# Reading an antibody interface on a spirochete cytoskeletal protein

The starting design is an antibody Fv set against a polymer-forming cytoskeletal protein from Spirochaetota. Every structure and binding outcome here is a computer prediction, not a measurement.

Target sequence: MKEEKMSITNLEQDVLFKGKLKFKDTILSVKGKIEGVVESQNGKVIVENEGSIEGMMKSEVFENHGLFKGDAEIYKDCTLFSGSKIDGKIKVKSIMVEKGAVLNGTCQMEK

Starting design: VH: QVQLQESGPGLVAPSQSLSITCTVSGFSLTFFGVNWVRQPPGKGLEWLGMINKGDYTDYNSALKSRLSISKDNSKSQVFLKMNSLHTDDTARYYCARRSSRGSDYWGQGTTVTVSS VL: DIVLTQSPASLSASVGETVTITCRASGNINKFLAWYQQKQGKSPQLLVYYADTLADGVPSRFSGSGSGTQYSLKINSLQPDDFGSYYCQHYSYPITFGGGTKLEIK

Folding the sequences together gives this model.
């Protein structure tokens, strides 16, 4: 069991955010829509089932349960779940793709 | 309020087909899929199959040849069909909302008895 | 295919005791493991997802742990309402349930 609670920033489903969202090493959970830039160095981005991000994203870990459109750079682990979609370009070190996920674009592997 | 409700035939003869409808409310099938699960009397849970929000389906490999799952997003309904019934298919049949984090909401289930 | 082996198949414990139920996977399931509670005559309810994250509304006396092929559900300070069956599930491809654990309260 975790001994320390992870900090989570939640964008609820009725939120539309346009702009640049920066954070360092916590968790961003998106049920709403982000249009713009999401940047973190050591953080985790979760796009929830009903959520979406359109634009550019950089993070250490990415879990996509919803929609991502644009360009992403993921420094460690990227997981694409069944029913999720990426439309665009991603750079990743490691990727897991569940059956039923859609990647429409390119995936560039980094060492 | 997230809700799922199964509606099925109750009693079905062997060799016939089973059709169960899962009607959902409180969420959209364009955002969430559905798992189908059954439980024979006194037995454990058995995953039958699923349909995701993008219409991708997958099935229990042992039952795959007899199963089909479909949905109608506009009616908020998911359909399970199972062909060539045996008495061993007697069970309580559940639909559950498929989140990418497990089955977070379940219907009450509907009992199907396969008997001549 | 992945096989989940739960143990024990059944167990009896007293109110106030702590119990641990295990789920062993035949291959690496990468923490895509959920735990469900099913009370007598009721539908299953999600307790834990991603091996160790509690679902909303689940009391903190429940905890999950594990990675790779070995997973556990721990129930601290058993309450009378904890009676029932517990199932583990690999909820990513290939999806399957464990055989279940029946918990009886003395």
């Amino acid at each position: 069991m975790k001994e320390e609670k992870m900090s989570i920033t939640n964008l609820e489903q009725d939120v539309l955010f346009k702009g640049k969202l920066k954070f360092k090493d916590t968790i961003l959970s998106v049920k709403g829509k982000i249009e713009g830039v999401v940047e973190s160095q050591n953080g985790k981005v979760i796009v929830e089932n009903e959520g979406s991000i359109e634009g550019m994203m950089k993070s250490e870990v990415f879990e996509n349960h919803g929609l991502f459109k644009g360009d992403a750079e993921i420094y460690k682990d990227c997981t694409l779940f069944s029913g999720s979609k990426i439309d665009g370009k991603i750079k990743v070190k490691s990727i897991m793709v569940e059956k039923g996920a859609v990647l429409n674009g390119t995936c560039q592997m980094e060492k | 309020q997230v809700q799922l409700q199964e509606s099925g035939p109750g009693l079905v003869a062997p060799s016939q087909s089973l059709s169960i409808t899962c009607t959902v409310s409180g969420f959209s099938l364009t955002f969430f899929g559905v798992n189908w699960v059954r439980q024979p009397p006194g037995k454990g849970l058995e995953w039958l199959g699923m349909i995701n929000k993008g219409d991708y389906t997958d099935y229990n490999s042992a039952l795959k040849s007899r199963l089909s799952i479909s949905k109608d997003n506009s009616k908020s309904q998911v359909f399970l069909k199972m062909n060539s019934l045996h008495t061993d298919d007697t069970a309580r049949y559940y639909c559950a909302r498929r989140s990418s984090r497990g089955s977070d909401y379940w219907g009450q289930g509907t009992t199907v008895t396969v008997s001549s | 295919d992945i096989v989940l082996t739960q143990s024990p198949a059944s167990l009896s414990a007293s109110v106030g005791e702590t119990v641990t139920i295990t789920c062993r996977a035949s291959g690496n399931i990468n923490k895509f493991l959920a735990w469900y509670q099913q009370k007598q005559g009721k539908s299953p309810q999600l307790l834990v997802y991603y091996a160790d994250t509690l679902a909303d509304g689940v009391p903190s006396r429940f905890s999950g742990s594990g990675s790779g092929t070995q997973y556990s559900l721990k129930i601290n300070s058993l309450q009378p309402d904890d009676f029932g069956s517990y199932y583990c599930q690999h909820y990513s491809y290939p999806i399957t349930f464990g055989g279940g654990t029946k918990l009886e309260i003395k």

The prefixes H: and L: mark the binder's heavy and light chains, each numbered sequentially. Residues without a prefix belong to the target.

The Fv sits mainly against the target's loops. In CDR-H1, H:Phe31 and H:Phe32 lie against the Asn49–Glu50 stretch. In CDR-H2, H:Asn52 hydrogen-bonds to Ser82, H:Lys53 bonds to the backbone of Asn49 and His65, and H:Tyr56 rests on Lys99 and Gly100. CDR-H3 supplies salt bridges from H:Arg98 to Glu98 and from H:Arg101 to Glu48. On the light chain, L:Phe32 covers the strand residues Phe81 and Met96, while L:Ser92 and L:Tyr93 hydrogen-bond to Glu98.

Each mutant is made from the best design so far and compared with it.

## H:Phe31Gly, H:Arg98Tyr and H:Arg101Ile

If this mutant were made, would it lose grip on the target?

Result: Yes, its predicted grip loosens sharply, and it has no reliable docked position. Two uncharged side chains replace the arginines paired with Glu98 and Glu48, and glycine removes the ring lying on Glu50. The lost charge pairing is a plausible cause, though the three effects cannot be separated.

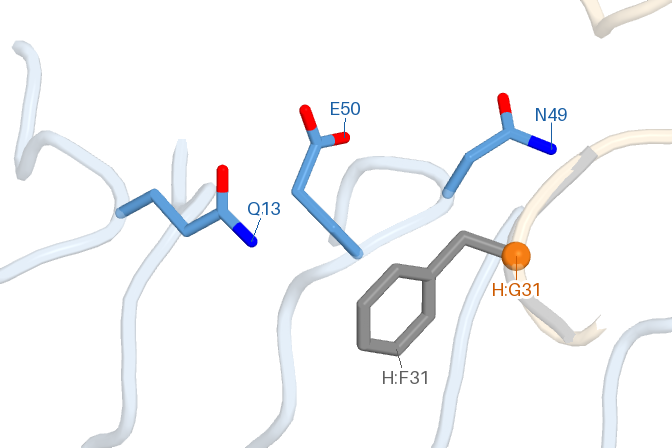
H:Phe31Gly laid onto the earlier pose near Asn49 and Glu50, with the old side chain gray, the new orange and target residues blue. In every panel, a dashed line is a polar contact in that particular model; the text follows the consensus of the predictions, so the two can differ.

## H:Tyr56Phe and H:Ser100Asn

Does this pair confer improved recognition of the target?

Result: No, predicted recognition is about the same, so neither mutation is kept. H:Phe56 rests on Lys99 and Gly100 as tyrosine does, suggesting that the hydroxyl is dispensable. H:Asn100 preserves serine's contact with His65, and H:Asn52 gains a hydrogen bond to the Gly100 backbone without evident benefit.

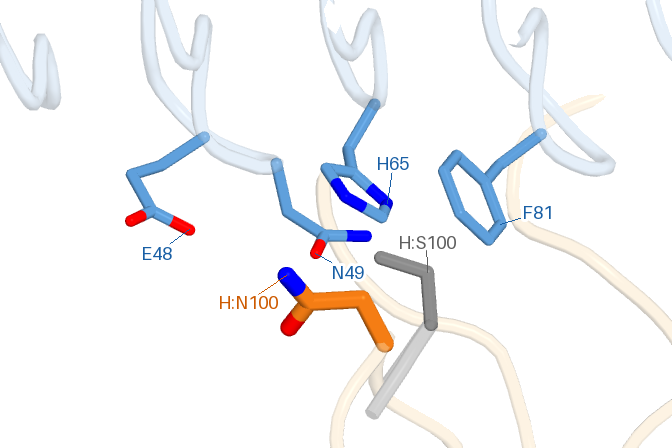
H:Ser100Asn with Glu48, Asn49, His65 and Phe81.

## H:Lys53Glu and H:Arg98Phe

What do these mutations do to binding?

Result: They greatly weaken predicted binding, leaving the pose uncertain. Lysine's amino group can donate hydrogen bonds to backbone carbonyls such as those of Asn49 and His65, whereas glutamate cannot. Phenylalanine also forfeits the salt bridge to Glu98. Both changes probably suit this acidic surface poorly.

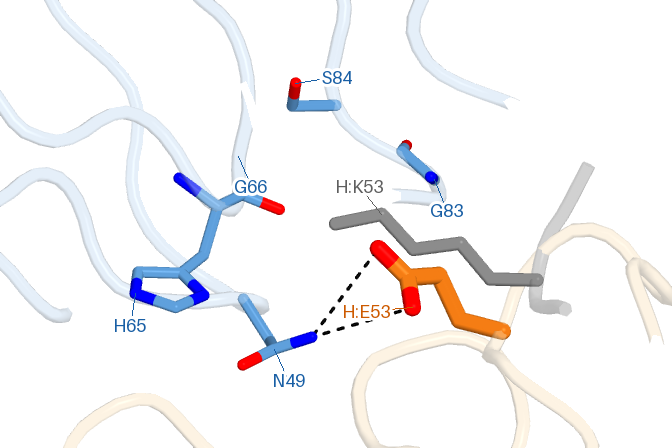
H:Lys53Glu with Asn49, His65 and Gly83.

## H:Phe31Tyr and H:Arg101Val

Would a mutant carrying both lose its hold on the target?

Result: Yes, the modelled hold is far weaker, with no dependable placement. Tyrosine retains a ring for contact with Glu50, but short, nonpolar valine cannot pair with Glu48. The arginine's loss looks the likelier cause, although the added hydroxyl may also interfere.

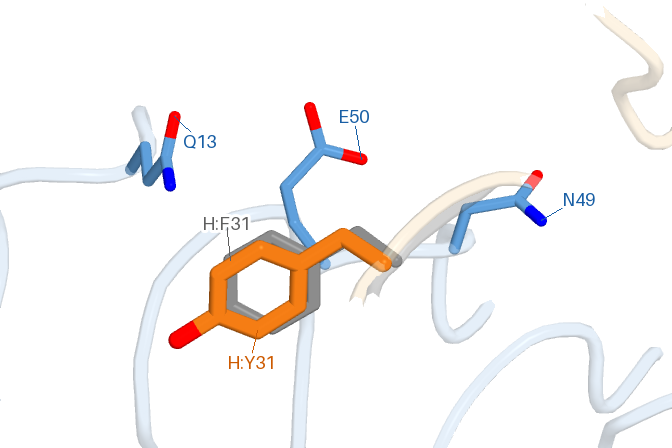
H:Phe31Tyr laid onto the earlier pose near Asn49 and Glu50.

## H:Lys53Phe, H:Tyr56Val and H:Ser100Asp

Does this combination improve recognition?

Result: No, predicted recognition worsens greatly, and no convincing complex forms. Phenylalanine cannot make lysine's backbone hydrogen bonds, and valine offers Lys99 and Gly100 less surface than a ring. Aspartate brings negative charge to the His65 contact, near Glu48. Any of these could contribute.

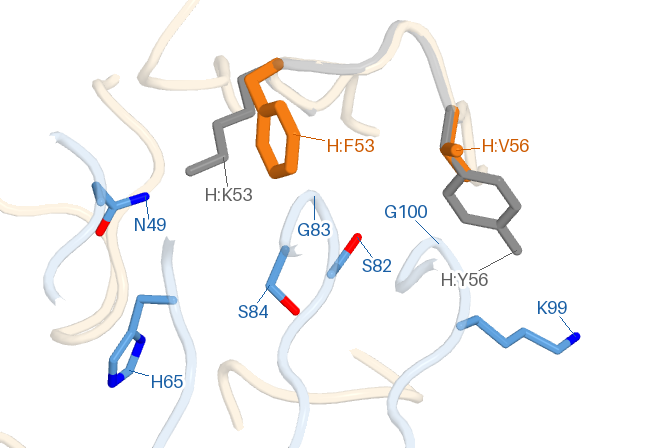
H:Lys53Phe and H:Tyr56Val laid onto the earlier pose near Asn49, His65, Lys99 and Gly100.

## H:Asn52Arg and H:Tyr56Met

How do these CDR-H2 mutations affect binding?

Result: Computed binding falls steeply, and the docking becomes unreliable. Compact H:Asn52 fits against Ser82 and Gly83, where arginine may be too long. Methionine replaces the flat ring on Lys99 and Gly100 with a flexible chain. Adding positive charge is evidently not enough by itself.

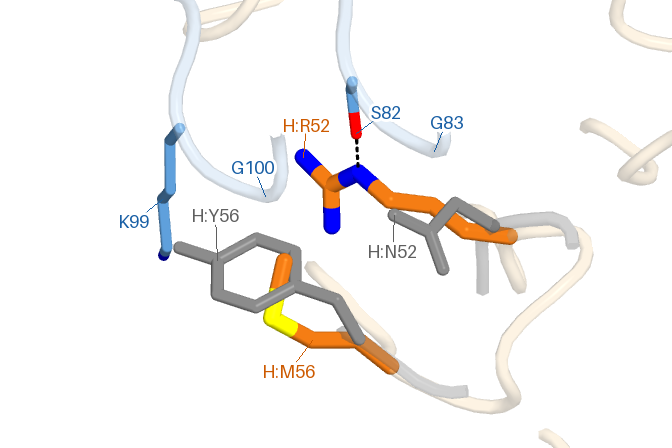
H:Asn52Arg and H:Tyr56Met with Ser82, Gly83, Lys99 and Gly100.

## H:Lys53Pro and H:Gly54Asn

Would this mutant lose grip on the target?

Result: Yes, its predicted grip loosens, though it still docks. Proline makes no lasting contact, giving up lysine's bonds to Asn49 and His65. H:Asn54 adds a hydrogen bond to the Gly100 backbone where glycine has no steady contact, but this apparently fails to compensate.

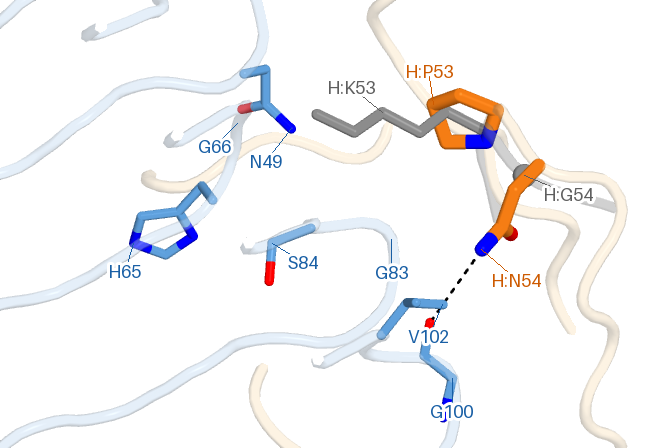
H:Lys53Pro and H:Gly54Asn with Asn49, His65, Gly83 and Gly100.

## H:Phe31Ala, H:Arg101Glu and L:Ser92Thr

Do these mutations confer better recognition?

Result: No, modelled recognition is far worse, with no trustworthy pose. Glutamate puts a like charge where arginine pairs with Glu48, which probably repels. Alanine removes the ring on Glu50, and threonine adds bulk at a hydrogen bond to Glu98. Since H:Phe31 and H:Arg101 again change together, their roles remain entangled.

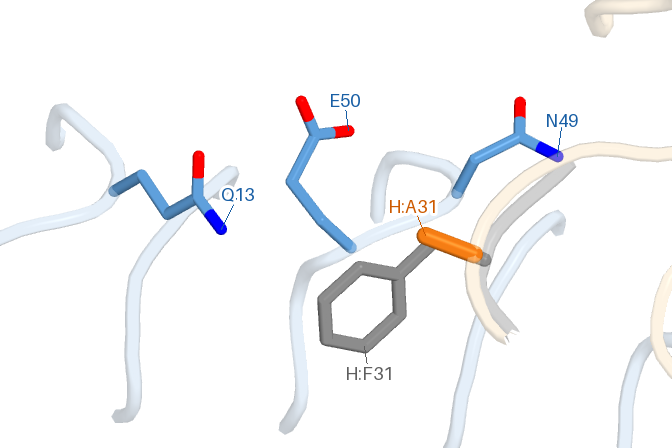
H:Phe31Ala laid onto the earlier pose near Asn49 and Glu50.

## H:Met50Tyr and H:Lys53Ser

What happens to binding with this pair?

Result: Predicted binding weakens severely, and the Fv finds no clear position. Serine can donate a hydrogen bond but is probably too short to bridge Asn49 and His65. H:Met50 only grazes Ser82, and a rigid tyrosine there might crowd the interface.

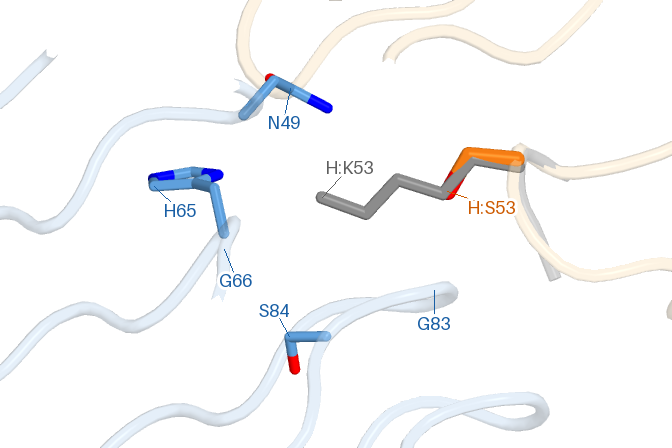
H:Lys53Ser laid onto the earlier pose near Asn49, His65 and Gly83.

## H:Phe31Tyr, H:Ser99Leu and H:Ser100Glu

If all three were made, would the Fv lose its hold?

Result: Yes, its expected hold is much weaker, and its placement is unresolved. The small CDR-H3 serines brush Asn49 and touch His65, so larger residues may not fit, and glutamate adds charge near Glu48. H:Phe31Tyr now appears in a second sharp decline, so its hydroxyl cannot be assumed harmless.

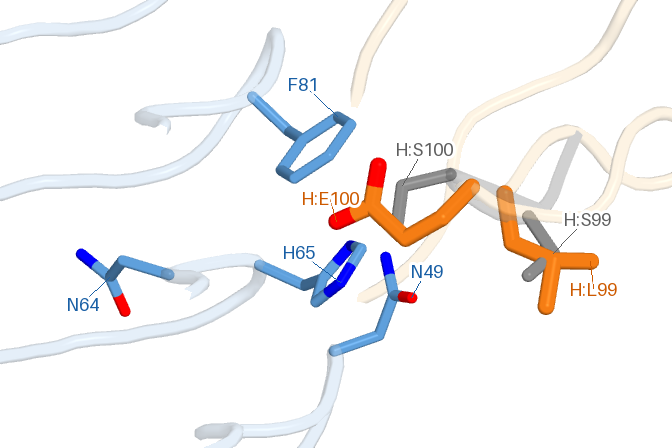
H:Ser100Glu and H:Ser99Leu laid onto the earlier pose near Asn49, His65 and Phe81.

## H:Phe32Gly, H:Tyr56Phe and H:Ser99Asn

Does this mutant recognize the target better?

Result: Yes, predicted recognition improves, and it becomes the best design so far. Glycine gives up the packing on Asn49 and Glu50, only grazing Asn49, as does H:Asn99. However, H:Phe31 now packs against Asn49, and H:Phe56 adds Ser82 to its contacts. H:Asn52 and H:Lys53 gain hydrogen bonds to the backbone of Ser82 and Gly83, respectively, while L:Ser92 loses its bond to Glu98. Removing a bulky ring may let the loops settle closer, but no single mutation can be credited.

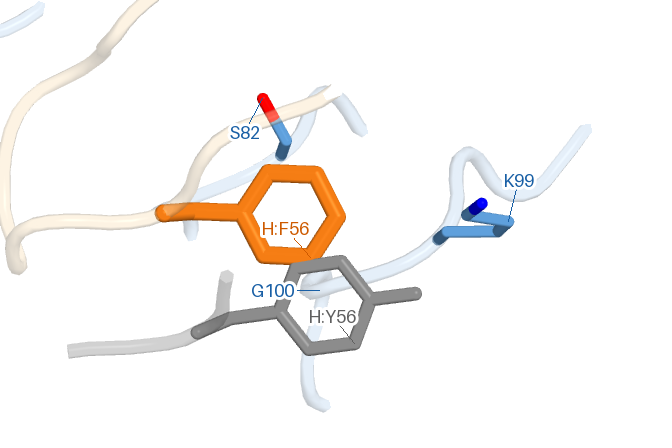
H:Tyr56Phe with Ser82, Lys99 and Gly100.

## H:Gly32Phe and H:Lys53Gln

What does this pair do to binding?

Result: It sharply weakens predicted binding, leaving no credible pose. The restored phenylalanine is compatible with docking in the starting design, so suspicion falls mainly on glutamine. It is shorter than lysine and uncharged, and may not sustain the bonds to the His65 and Gly83 backbone.

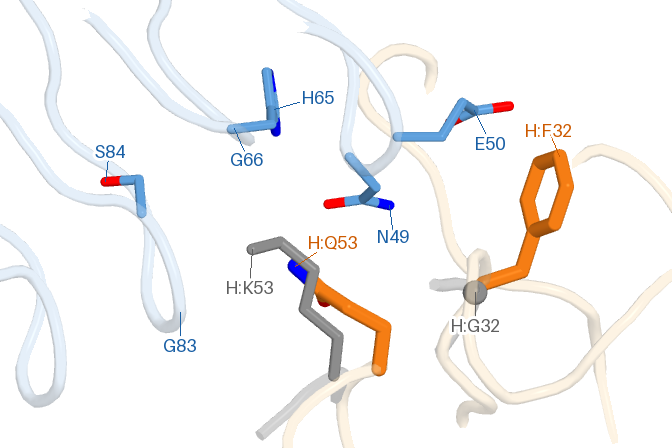
H:Lys53Gln and H:Gly32Phe laid onto the earlier pose near Asn49, Glu50, His65 and Gly83.

## H:Asn99Ser and L:Asp52Ser

Would these serines loosen the grip?

Result: No, the modelled grip stays about the same, and the mutant is set aside. H:Ser99 skims Asn49 just as asparagine does. In CDR-L2, L:Ser52 makes a marginal contact with Glu4, where aspartate has no steady one. Both positions seem peripheral.

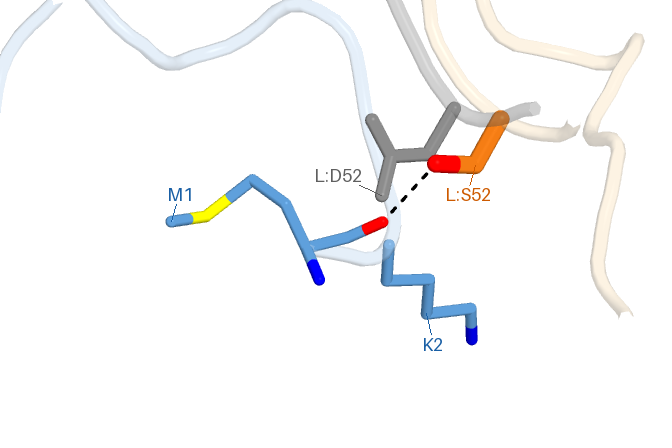
L:Asp52Ser with Met1 and Lys2.

## H:Gly54Thr and H:Asn99Ser

Does this pairing confer improved recognition?

Result: Yes, computed recognition improves, and both mutations are carried forward. Threonine supplies a small side chain that packs against Gly83, while H:Ser99 still just brushes Asn49. H:Lys53 gains a hydrogen bond to Asn49 but stops packing on Gly83. The H:Phe31 packing on Asn49 and the H:Asn52 bond to the Ser82 backbone also go. Because H:Asn99Ser is part of the preceding neutral mutant, threonine is the likelier contributor.

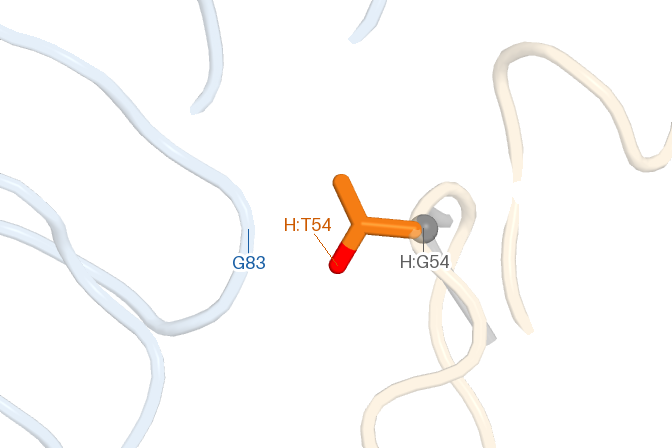
H:Gly54Thr with Gly83.

## L:Asn30Arg and L:Tyr93Leu

What do these light-chain mutations do to binding?

Result: They strengthen predicted binding, and this mutant becomes the best design so far. In CDR-L1, asparagine has no steady contact, but the longer arginine reaches the target's strands. It forms a salt bridge with Asp77, hydrogen-bonds to Thr79 and Ser94, and lies against Met96. In CDR-L3, leucine keeps the backbone hydrogen bond and packing with Glu98 but drops the Lys99 contact. The arginine's network probably explains the gain, though it is not tested alone.

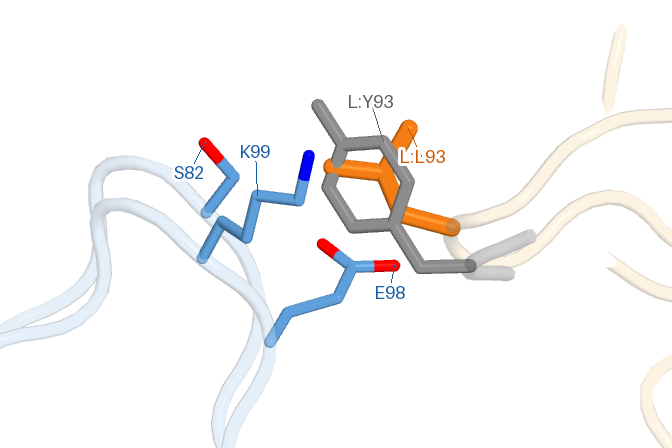
L:Tyr93Leu with Ser82, Glu98 and Lys99.

## H:Thr54Tyr and L:Leu93Ile

Would this mutant lose grip on the target?

Result: Yes, its predicted grip loosens, so it is not kept. Tyrosine still lies against Gly83, and isoleucine retains both the backbone bond and the packing with Glu98. The contacts do not explain the decline, though tyrosine's bulk or isoleucine's branching might fit less well.

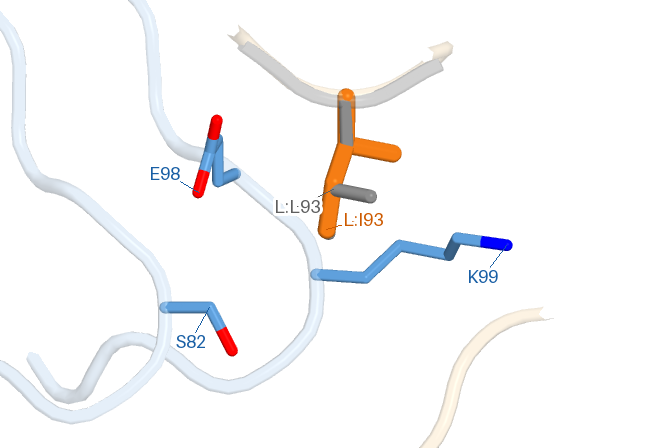
L:Leu93Ile with Ser82, Glu98 and Lys99.

## H:Lys53Leu and L:Ser92Lys

Do these mutations improve recognition?

Result: No, expected recognition is far worse, and the pose becomes uncertain. Leucine's side chain cannot make lysine's hydrogen bonds to Asn49, His65 and Gly83. L:Ser92 sits against Phe81, where a long, charged lysine may be hard to accommodate.

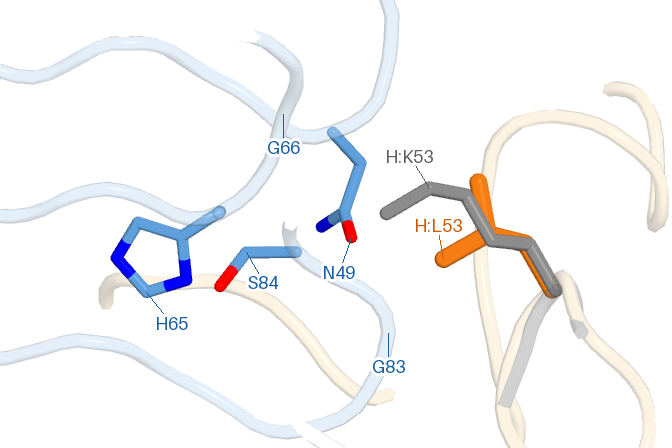
H:Lys53Leu laid onto the earlier pose near Asn49, His65 and Gly83.

## The best design overall

The best design carries H:Phe32Gly, H:Gly54Thr, H:Tyr56Phe, L:Asn30Arg and L:Tyr93Leu, with H:Ser99 back as it starts. It is predicted to bind far better than the starting design, through a confidently modelled interface.

Final design: VH: QVQLQESGPGLVAPSQSLSITCTVSGFSLTFGGVNWVRQPPGKGLEWLGMINKTDFTDYNSALKSRLSISKDNSKSQVFLKMNSLHTDDTARYYCARRSSRGSDYWGQGTTVTVSS VL: DIVLTQSPASLSASVGETVTITCRASGNIRKFLAWYQQKQGKSPQLLVYYADTLADGVPSRFSGSGSGTQYSLKINSLQPDDFGSYYCQHYSLPITFGGGTKLEIK

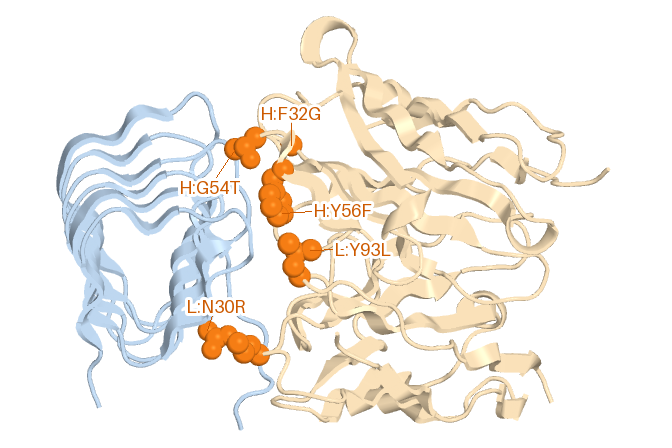
The whole final complex, with the target pale blue, the binder pale orange and side chains that differ from the start as orange spheres.

## What this target wants from a binder

The predictions favor positive side chains that reach specific partners. H:Lys53 ties together Asn49, His65 and Gly83, and every mutant replacing it fares worse, although each carries other mutations too. H:Arg98 pairs with Glu98, and L:Arg30 links Asp77, Thr79 and Ser94. Keeping H:Arg101 is prudent, though its bridge to Glu48 is not among the final contacts. Negative charge has a place at H:Asp58, which pairs with Lys99 in the final model.

Around these, the predictions favor rings for packing: H:Phe31 on Glu50, H:Phe56 on Lys99 and Gly100, L:Phe32 on Glu63, Thr79 and Phe81, and L:Tyr50 on Lys44. Compact polar residues suit the close approaches, with H:Asn52 at Ser82, H:Thr54 at Gly83, H:Ser100 at Glu48 and His65, and L:Ser92 at Phe81. Glycine serves at H:32, and L:Leu93 holds Glu98 through its backbone and by packing.

The predictions disfavor mutants that remove the heavy chain's positive anchors, put acidic residues at H:53, H:100 or H:101, lose the ring at H:56, or add bulk at H:52 or L:92. These warnings are inferences from combined mutations.